Engineer: The target is a Cro/CI family transcriptional regulator from the Pseudomonas syringae group: MQNFGERLIEERRKSALSQSEFAAMGGVRANAQANYEMGKRKPKLDYLAAIAKGGVDVLYVVTGQHVPVSSTGLNVREVEVIQDFRKLNDGDQRAVERISSSLPKHGPVPTRPALSNHVSENSSLI

The starting nanobody, numbered sequentially, is: QVQLVESGGGLVQAGGSLRLSCTASGRTFSINWMAWFRQAPGKERDRVSAILWSNGFAWYHDSVKGRFTISRDNAKNTVYLQMNSLKPEDTAVYYCAAATYGLPASPSNYDYWGQGTQVTVSS

The predicted pose of the binder on its target:
Amino acid sequence: MQNFGERLIEERRKSALSQSEFAAMGGVRANAQANYEMGKRKPKLDYLAAIAKGGVDVLYVVTGQHVPVSSTGLNVREVEVIQDFRKLNDGDQRAVERISSSLPKHGPVPTRPALSNHVSENSSLI
Amino acid sequence: QVQLVESGGGLVQAGGSLRLSCTASGRTFSINWMAWFRQAPGKERDRVSAILWSNGFAWYHDSVKGRFTISRDNAKNTVYLQMNSLKPEDTAVYYCAAATYGLPASPSNYDYWGQGTQVTVSS
């Protein structure tokens, strides 16, 4: 249904960057960005890598499919917690487990990095 | 975990200049965006400027374009905001923020925040 250029426009709109700003983020001039969005030219790997580092869902742009949230499992903050936890001795690991289990539980704050069709803002979480 | 420390706020006359600094420490390799936000009394927190850590691309809110410049020093893990031609409406608490994931427009993508530094521009 949507082509590469249309998906690229969609991602640019999510970024709230103008066409020229988005182009600069990707290391190209505005006319190159316009040609990508119209489908007249295919971007090089360096452009795709640059916008990916800026948070663009390049898998979606290229294939039309988003990375499923459930299949990734963990975000960067969660990975850091696990890595730190693994470095603790047994006593400290148990202390962390007791703290985690005893703290008040709140419902999930929306943490989705970009994608949820819940375009509902906003209460994005940290 | 990332910790952010701001400095450089203060009182300045309209037309004057200030330079804010924000130094990141901890797991700084995971940062993709750093940004400056500001909040005036009774107002919402607004994004002023942002910088992409990987290549230095800088974004500015229209109200500050041409007056403010964001920059980075990768060796010091520090972001600067040079604020020139300051106006009374620039008066606010300025916050440094860092994101490790996502696009620069969403405040929710900024997981780490500094304590804030007051900027006051007198007429």
């Amino acid at each position: 249904m949507q082509n590469f250029g249309e998906r690229l426009i969609e991602e640019r709109r999510k970024s709230a960057l103008s066409q020229s700003e988005f182009a600069a983020m990707g290391g190209v001039r505005a006319n190159a960005q316009a040609n990508y969005e119209m489908g007249k030219r295919k971007p090089k790997l360096d452009y795709l890598a640059a916008i990916a580092k800026g948070g663009v869902d390049v898998l979606y742009v290229v294939t039309g499919q988003h990375v499923p949230v459930s299949s990734t499992g963990l975000n960067v903050r969660e990975v850091e917690v696990i890595q730190d936890f693994r470095k603790l001795n047994d006593g400290d690991q148990r202390a962390v487990e007791r703290i985690s289990s005893s703290l008040p539980k709140h419902g999930p704050v929306p943490t989705r990095p970009a994608l949820s069709n819940h375009v509902s803002e906003n209460s994005s979480l940290i | 975990q990332v910790q952010l420390v701001e400095s450089g706020g203060g009182l300045v006359q309209a037309g004057g200049s200030l330079r804010l600094s924000c130094t990141a420490s901890g797991r700084t390799f995971s940062i993709n965006w750093m940004a400056w936000f500001r909040q005036a009394p009774g107002k919402e927190r607004d994004r002023v400027s942002a910088i992409l850590w990987s290549n230095g691309f800088a974004w500015y809110h229209d109200s500050v374009k041409g007056r403010f410049t964001i920059s980075r020093d990768n060796a010091k893990n520090t972001v600067y905001l040079q604020m020139n031609s300051l106006k009374p409406e620039d008066t606010a608490v300025y916050y440094c923020a860092a994101a490790t994931y996502g696009l620069p427009a969403s405040p929710s993508n900024y997981d780490y925040w500094g304590q804030g530094t007051q900027v006051t521009v007198s007429s």

How does it sit?

Analyst: All structures here are predicted, and every verdict on binding is calculated from them rather than measured. The binder's Trp33 and Leu52 cover target Met25 and Gly54. In CDR2, Phe57 and Trp59 lie against target Leu17 and Glu21, while CDR3's Leu103 and Ala105 meet target Ser15. Binder Arg27 and Lys65 form salt bridges with target Asp84 and Glu21, respectively.

Engineer: What happens on changing the binder's Asn32 to Leu, Thr100 to Ser and Tyr101 to Phe?

Analyst: Predicted binding is reduced. Position 32 in CDR1 only grazes the target either way, and neither CDR3 position holds a contact. The binder shifts, taking Phe57 off target Leu17.

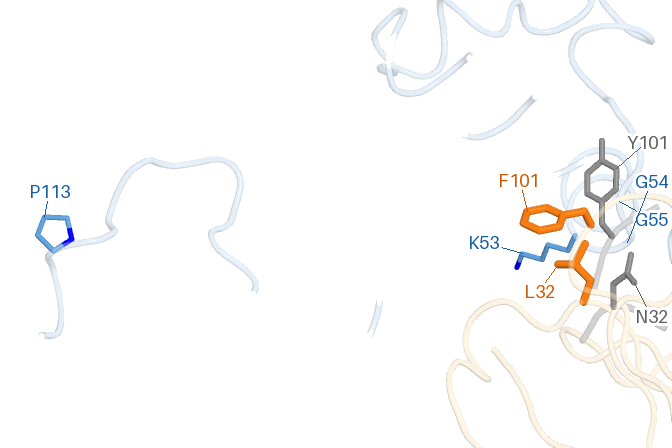
Asn32 to Leu and Tyr101 to Phe near target Lys53, Gly54 and Gly55, with old side chains gray, new ones orange and target residues blue. Here and below, any dashes link polar atoms that lie close in one sampled model; the text follows the consensus of the predictions, so the two can differ.

Engineer: And Leu52 to Asp with Ser54 to Gly, in CDR2?

Analyst: The calculation strongly disfavors them, and gives no reliable placement. Leu52 covered target Met25 and Gly54, and Ser54 met target Lys53. Burying a charge against methionine is plausibly costly.

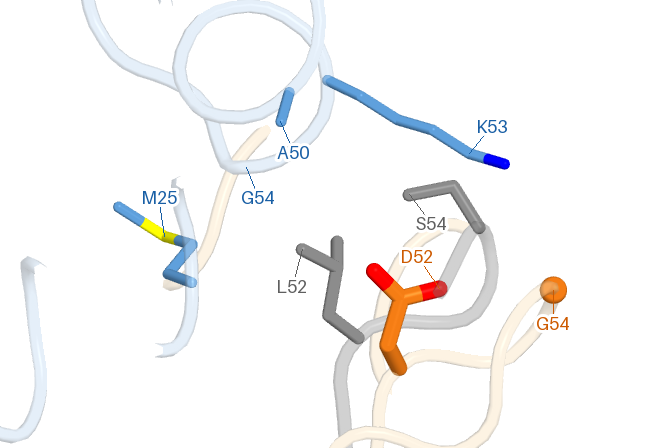
Leu52 to Asp and Ser54 to Gly, with target Met25, Lys53 and Gly54.

Engineer: What about Arg27 to Lys and Ser54 to Arg?

Analyst: That candidate comes out far behind in the prediction. Lys27 keeps the charge in CDR1 but loses the bridge to target Asp84. Arg54 leaves target Lys53, perhaps through charge repulsion.

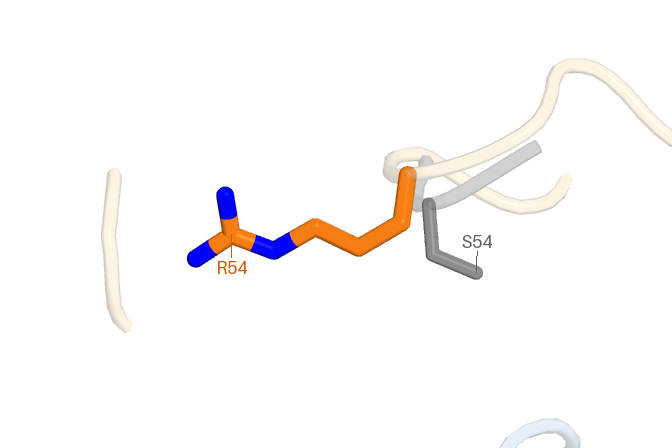
Ser54 to Arg, with the old binder overlaid on the new pose.

Engineer: Phe57 to Tyr and Asn109 to Trp?

Analyst: They are expected to reduce affinity sharply. Phe57 nestled among target Leu17, Glu21, Ala24 and Met25, while binder Asn109 had no lasting partner. No dependable pose emerges; the added hydroxyl or the bulky tryptophan could be responsible.

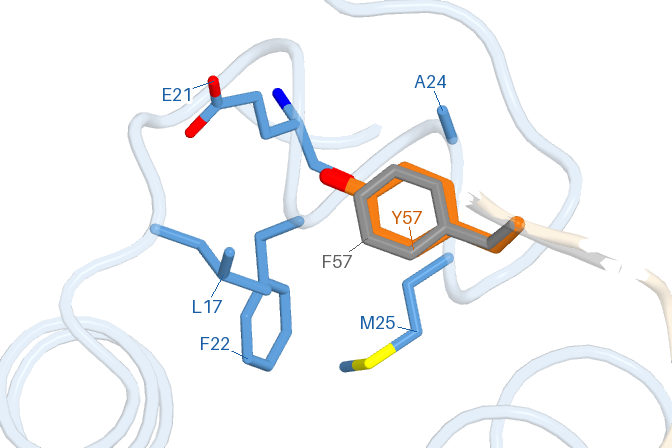
Phe57 to Tyr, overlaid on the earlier pose beside target Leu17, Glu21, Ala24 and Met25.

Engineer: How do Arg27 to Gln, Leu52 to Gly and Leu103 to Phe fare?

Analyst: Predicted binding is greatly reduced. Gln27 loses the salt bridge, and Gly52 has no side chain to cover target Met25. Where Leu103 met target Lys14, Ser15, Gly55 and Val56, phenylalanine meets Ser15 and Leu17.

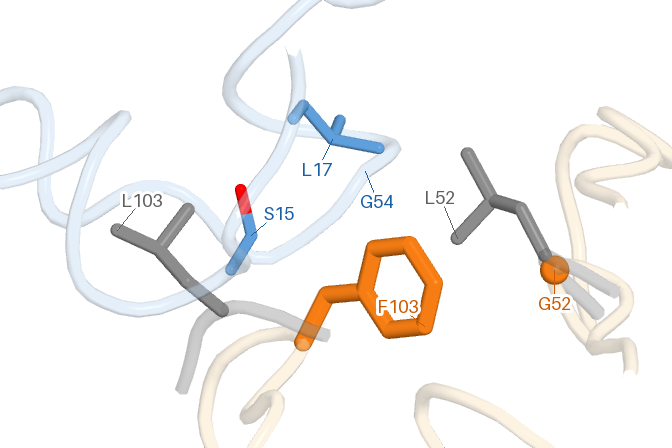
Leu103 to Phe and Leu52 to Gly in the new pose, with target Ser15, Leu17 and Gly54.

Engineer: And Tyr110 to Lys with Asp111 to Glu, in CDR3?

Analyst: The pair is predicted to be harmful. Neither original residue held the target, and Lys110 merely brushes its Gln93. The binder moves, however, breaking Asn55's hydrogen bond to the target's Met25 backbone, so the effect may be indirect.

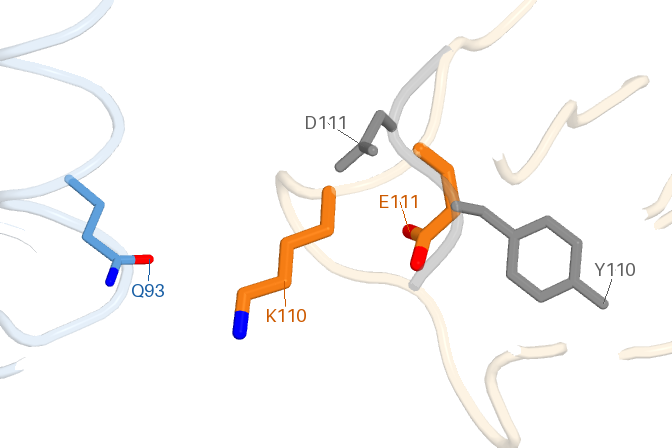
Tyr110 to Lys and Asp111 to Glu in the new pose, with target Gln93.

Engineer: Arg27 to Asn with Asn109 to Gln?

Analyst: This is strongly disfavored by the calculation. Neutral Asn27 cannot keep the salt bridge to target Asp84, and binder position 109 stays unengaged. CDR2 also loses contacts with target Met25 and Lys53.

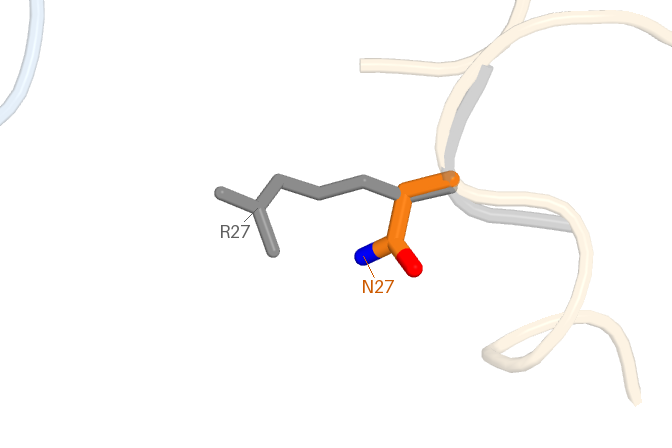
Arg27 to Asn, with the old binder overlaid on the new pose.

Engineer: What of Ala105 to His, Ser108 to Asn and Tyr110 to Trp?

Analyst: They fall far behind in the prediction, without a settled pose. Of these CDR3 residues, only Ala105 rested on the target, at Ser15. Histidine may be too large there.

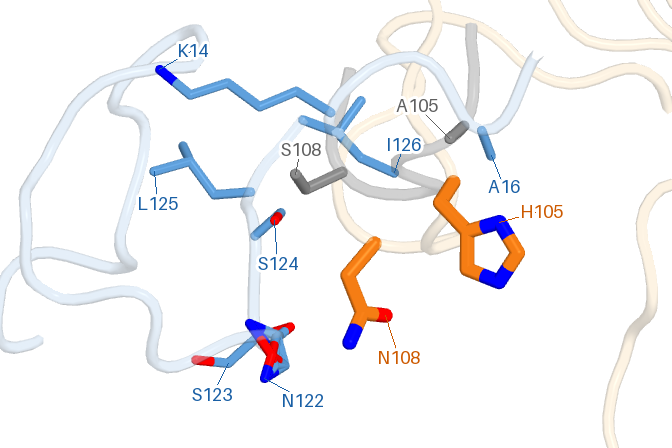
Ala105 to His and Ser108 to Asn, overlaid on the earlier pose with target Lys14, Ala16 and Asn122 through Ile126.

Engineer: Ser30 to Tyr and Pro104 to Val?

Analyst: Predicted binding is essentially unchanged, so the starting design remains the current lead. Binder position 30 stays unengaged, and 104 trades a glancing touch on target Gly54 for one on Ser15.

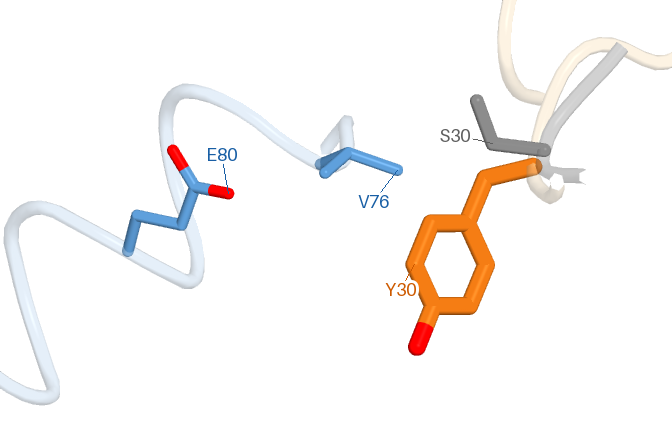
Ser30 to Tyr, with target Val76 and Glu80.

Engineer: How about Leu103 to Ile, Tyr110 to Asn and Tyr112 to Trp?

Analyst: These are expected to reduce affinity greatly. Ile103 keeps only target Ser15 among leucine's partners, suggesting that shape matters beyond hydrophobicity. The other new side chains find no partner, and binder Leu52 slips off target Met25.

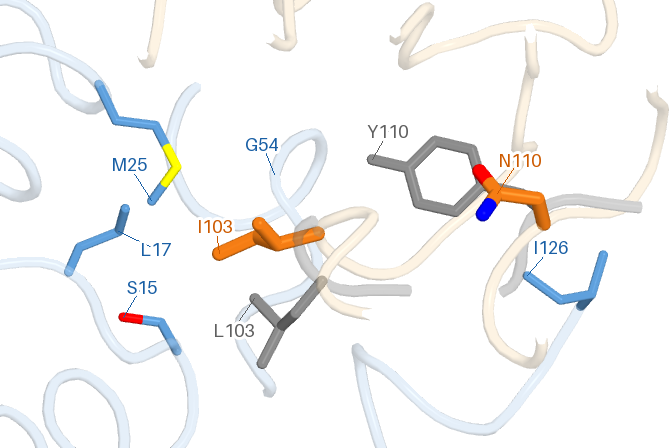
Leu103 to Ile and Tyr110 to Asn in the new pose, with target Ser15, Leu17 and Met25.

Engineer: Ser54 to Asn, Asn55 to Leu and Tyr112 to His?

Analyst: The set is predicted to be very harmful, and its placement is uncertain. Binder Asn55 hydrogen-bonded to the target's Met25 backbone, which a leucine side chain cannot do, though the accompanying changes may contribute.

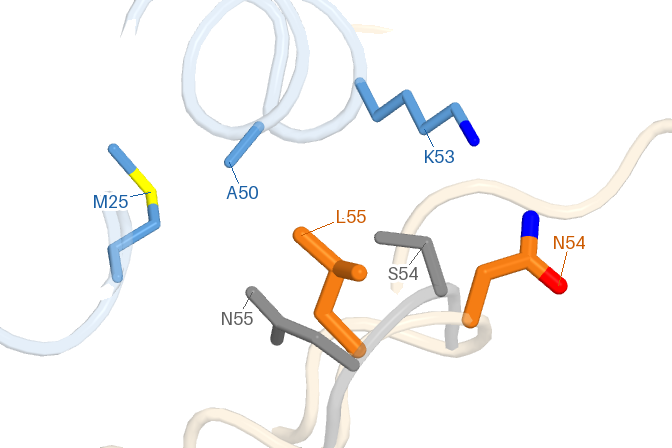
Asn55 to Leu and Ser54 to Asn, overlaid on the earlier pose with target Met25, Ala50 and Lys53.

Engineer: And Phe57 to Ser, Tyr101 to Phe and Leu103 to Met?

Analyst: Predicted binding drops steeply, with no trustworthy pose. Serine removes the ring that covered target Ala24 and Met25, probably sacrificing hydrophobic contact, and methionine may fit differently against target Ser15.

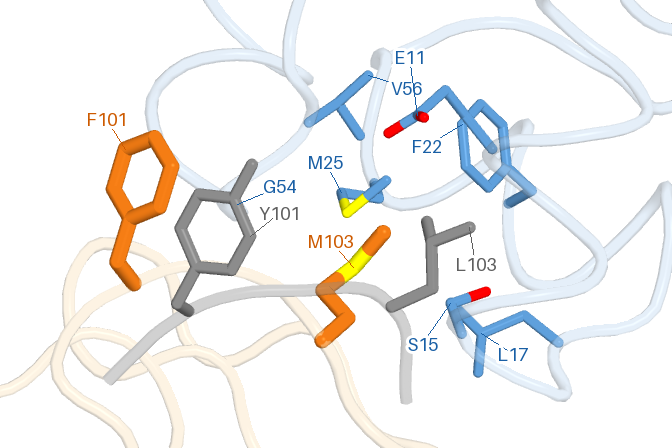
Leu103 to Met and Tyr101 to Phe, with target Ser15, Leu17, Met25 and Val56.

Engineer: What about Arg27 to Lys, Leu52 to Gln and Phe57 to Glu?

Analyst: The calculation heavily disfavors this candidate and cannot place it reliably. Hydrophobic side chains that covered target Met25 become polar, and Glu57 might also repel target Glu21.

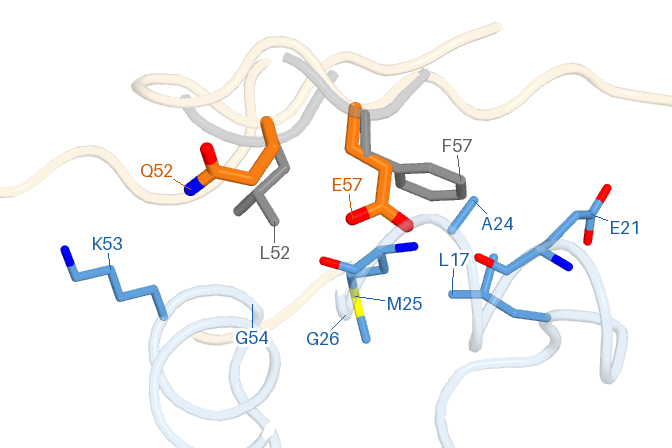
Phe57 to Glu and Leu52 to Gln, overlaid on the earlier pose with target Glu21, Met25 and Gly54.

Engineer: Ser54 to Tyr and Ala105 to Thr?

Analyst: Predicted binding is improved, and both changes enter the current lead. Serine met only target Lys53, whereas tyrosine also covers Ala49 and Ala50 on that helix. Thr105 keeps alanine's contact with target Ser15, while binder Phe57 leaves target Leu17. A ring lying over small alanines and lysine's hydrocarbon stem could explain the gain, but neither change appears alone.

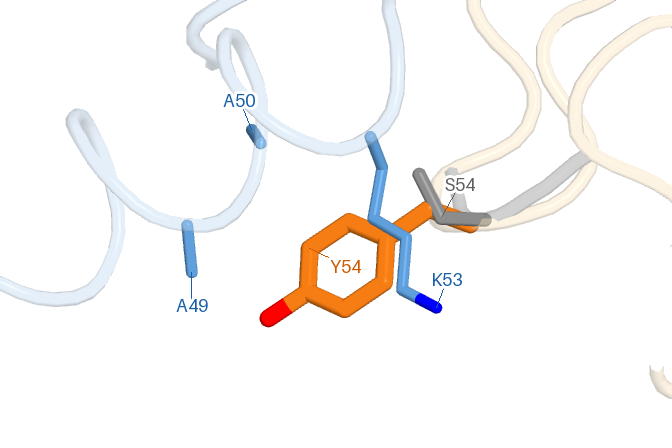
Ser54 to Tyr, with target Ala49, Ala50 and Lys53.

Engineer: From that lead, what about Asn55 to Ser, Gly102 to Pro and Leu103 to Asn?

Analyst: They come out far behind in the prediction, with no clear pose. Serine may be too short to reach the target's Met25 backbone, and proline may distort CDR3 where leucine lay against target Gly55 and Val56.

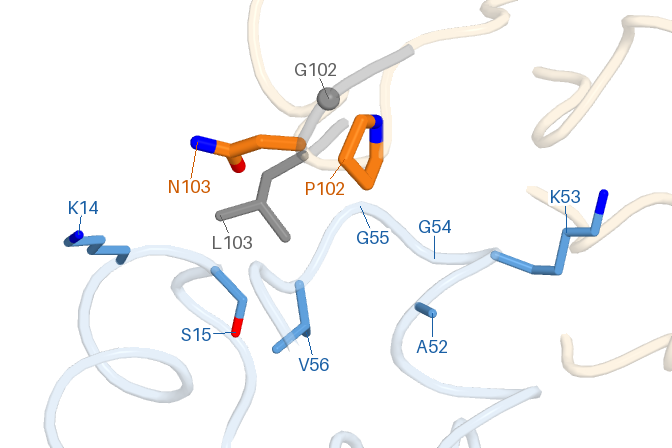
Leu103 to Asn and Gly102 to Pro, overlaid on the earlier pose with target Ser15, Gly54, Gly55 and Val56.

Engineer: Tyr101 to Arg, Leu103 to Gly and Pro107 to Arg?

Analyst: Together they are expected to enhance affinity, and this becomes the current lead. Gly103 gives up leucine's packing, only skimming target Gly54 and Gly55, and Thr105 leaves target Ser15. In exchange, binder Asn32 hydrogen-bonds to the target's Lys53 backbone, and Pro104 settles on target Leu17. Neither arginine holds a contact, so the gain may come from the loop reseating.

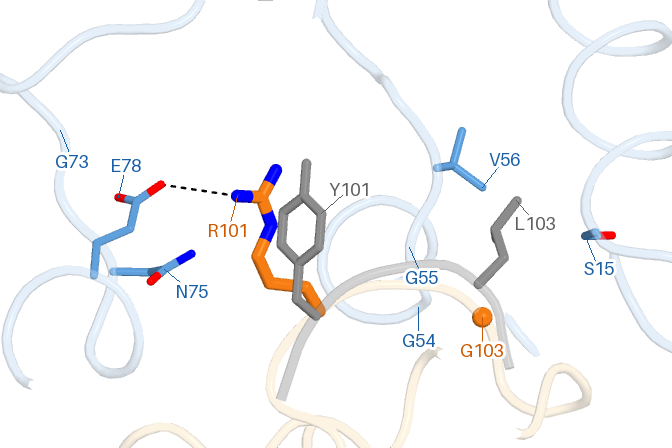
Leu103 to Gly and Tyr101 to Arg, with target Ser15, Gly54, Gly55 and Asn75.

Engineer: How do Tyr54 to Arg, Phe57 to Tyr and Pro104 to Lys fare?

Analyst: They are predicted to be very harmful, leaving no convincing pose. Charged side chains replace those resting on the target's Ala49 to Lys53 stretch and Leu17, probably a poor match for those surfaces. The hydroxyl at binder position 57 is again a suspect.

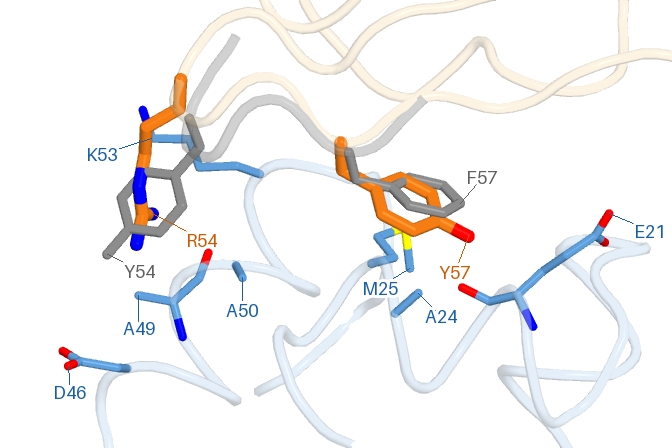
Tyr54 to Arg and Phe57 to Tyr, overlaid on the earlier pose with target Glu21, Met25, Ala50 and Lys53.

Engineer: And Asn32 to Leu with Gly103 to Leu?

Analyst: Predicted binding is much reduced. Leu103 regains its old partners, but binder Pro104 leaves target Leu17. Leu32 still touches target Lys53 but loses the backbone hydrogen bond. Those losses may outweigh the restored packing.

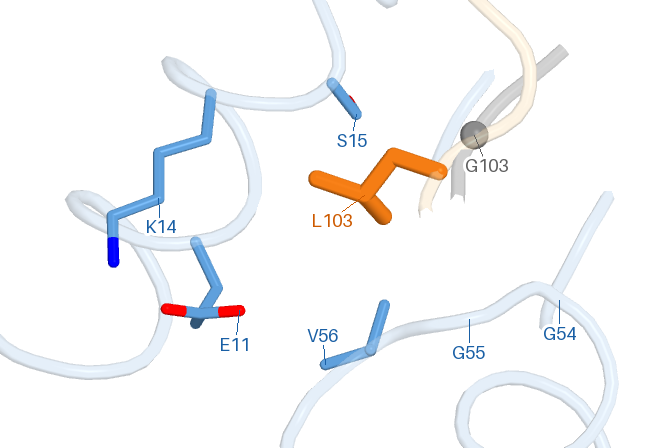
Gly103 to Leu in the new pose, with target Lys14, Ser15, Gly55 and Val56.

Engineer: Which design is best overall?

Analyst: The one carrying Ser54 to Tyr, Tyr101 to Arg, Leu103 to Gly, Ala105 to Thr and Pro107 to Arg. It comes out ahead of the start in the prediction, with moderate confidence in its interface: QVQLVESGGGLVQAGGSLRLSCTASGRTFSINWMAWFRQAPGKERDRVSAILWYNGFAWYHDSVKGRFTISRDNAKNTVYLQMNSLKPEDTAVYYCAAATRGGPTSRSNYDYWGQGTQVTVSS

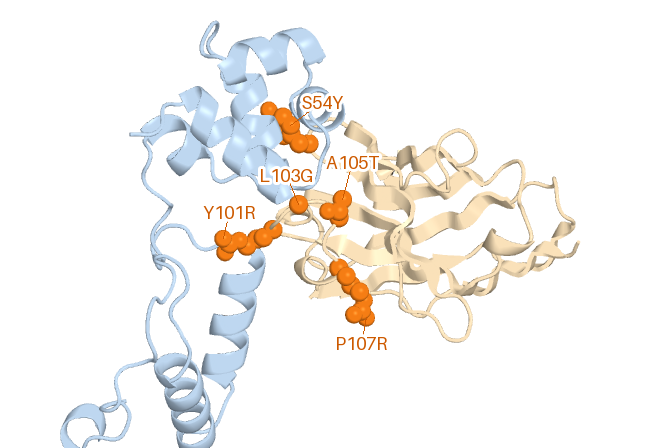
The final complex, with the target pale blue, the binder pale orange and changed side chains as orange spheres.

Engineer: What does this target want from a binder?

Analyst: The predictions favor hydrophobic cover around target Met25 and Gly54 from Trp33, Leu52 and Phe57, and on target Leu17 from Trp59 and Pro104. They also favor an aromatic Tyr54 along the target's Ala49 to Lys53 stretch. Polar anchors complete the interface: binder Asn32, Trp33 and Asn55 bond to the target backbone, and Lys65 pairs with target Glu21.

They disfavor candidates with polar or tiny residues at binder position 52, arginine at 54, leucine at 32 or 55, or any tested replacement of Phe57. Candidates replacing Arg27 also fall behind, although its salt bridge is absent from the final interface. Glycine at 103 is favored in its final context, despite touching less. Because every change comes with others, these preferences for single positions remain inferences.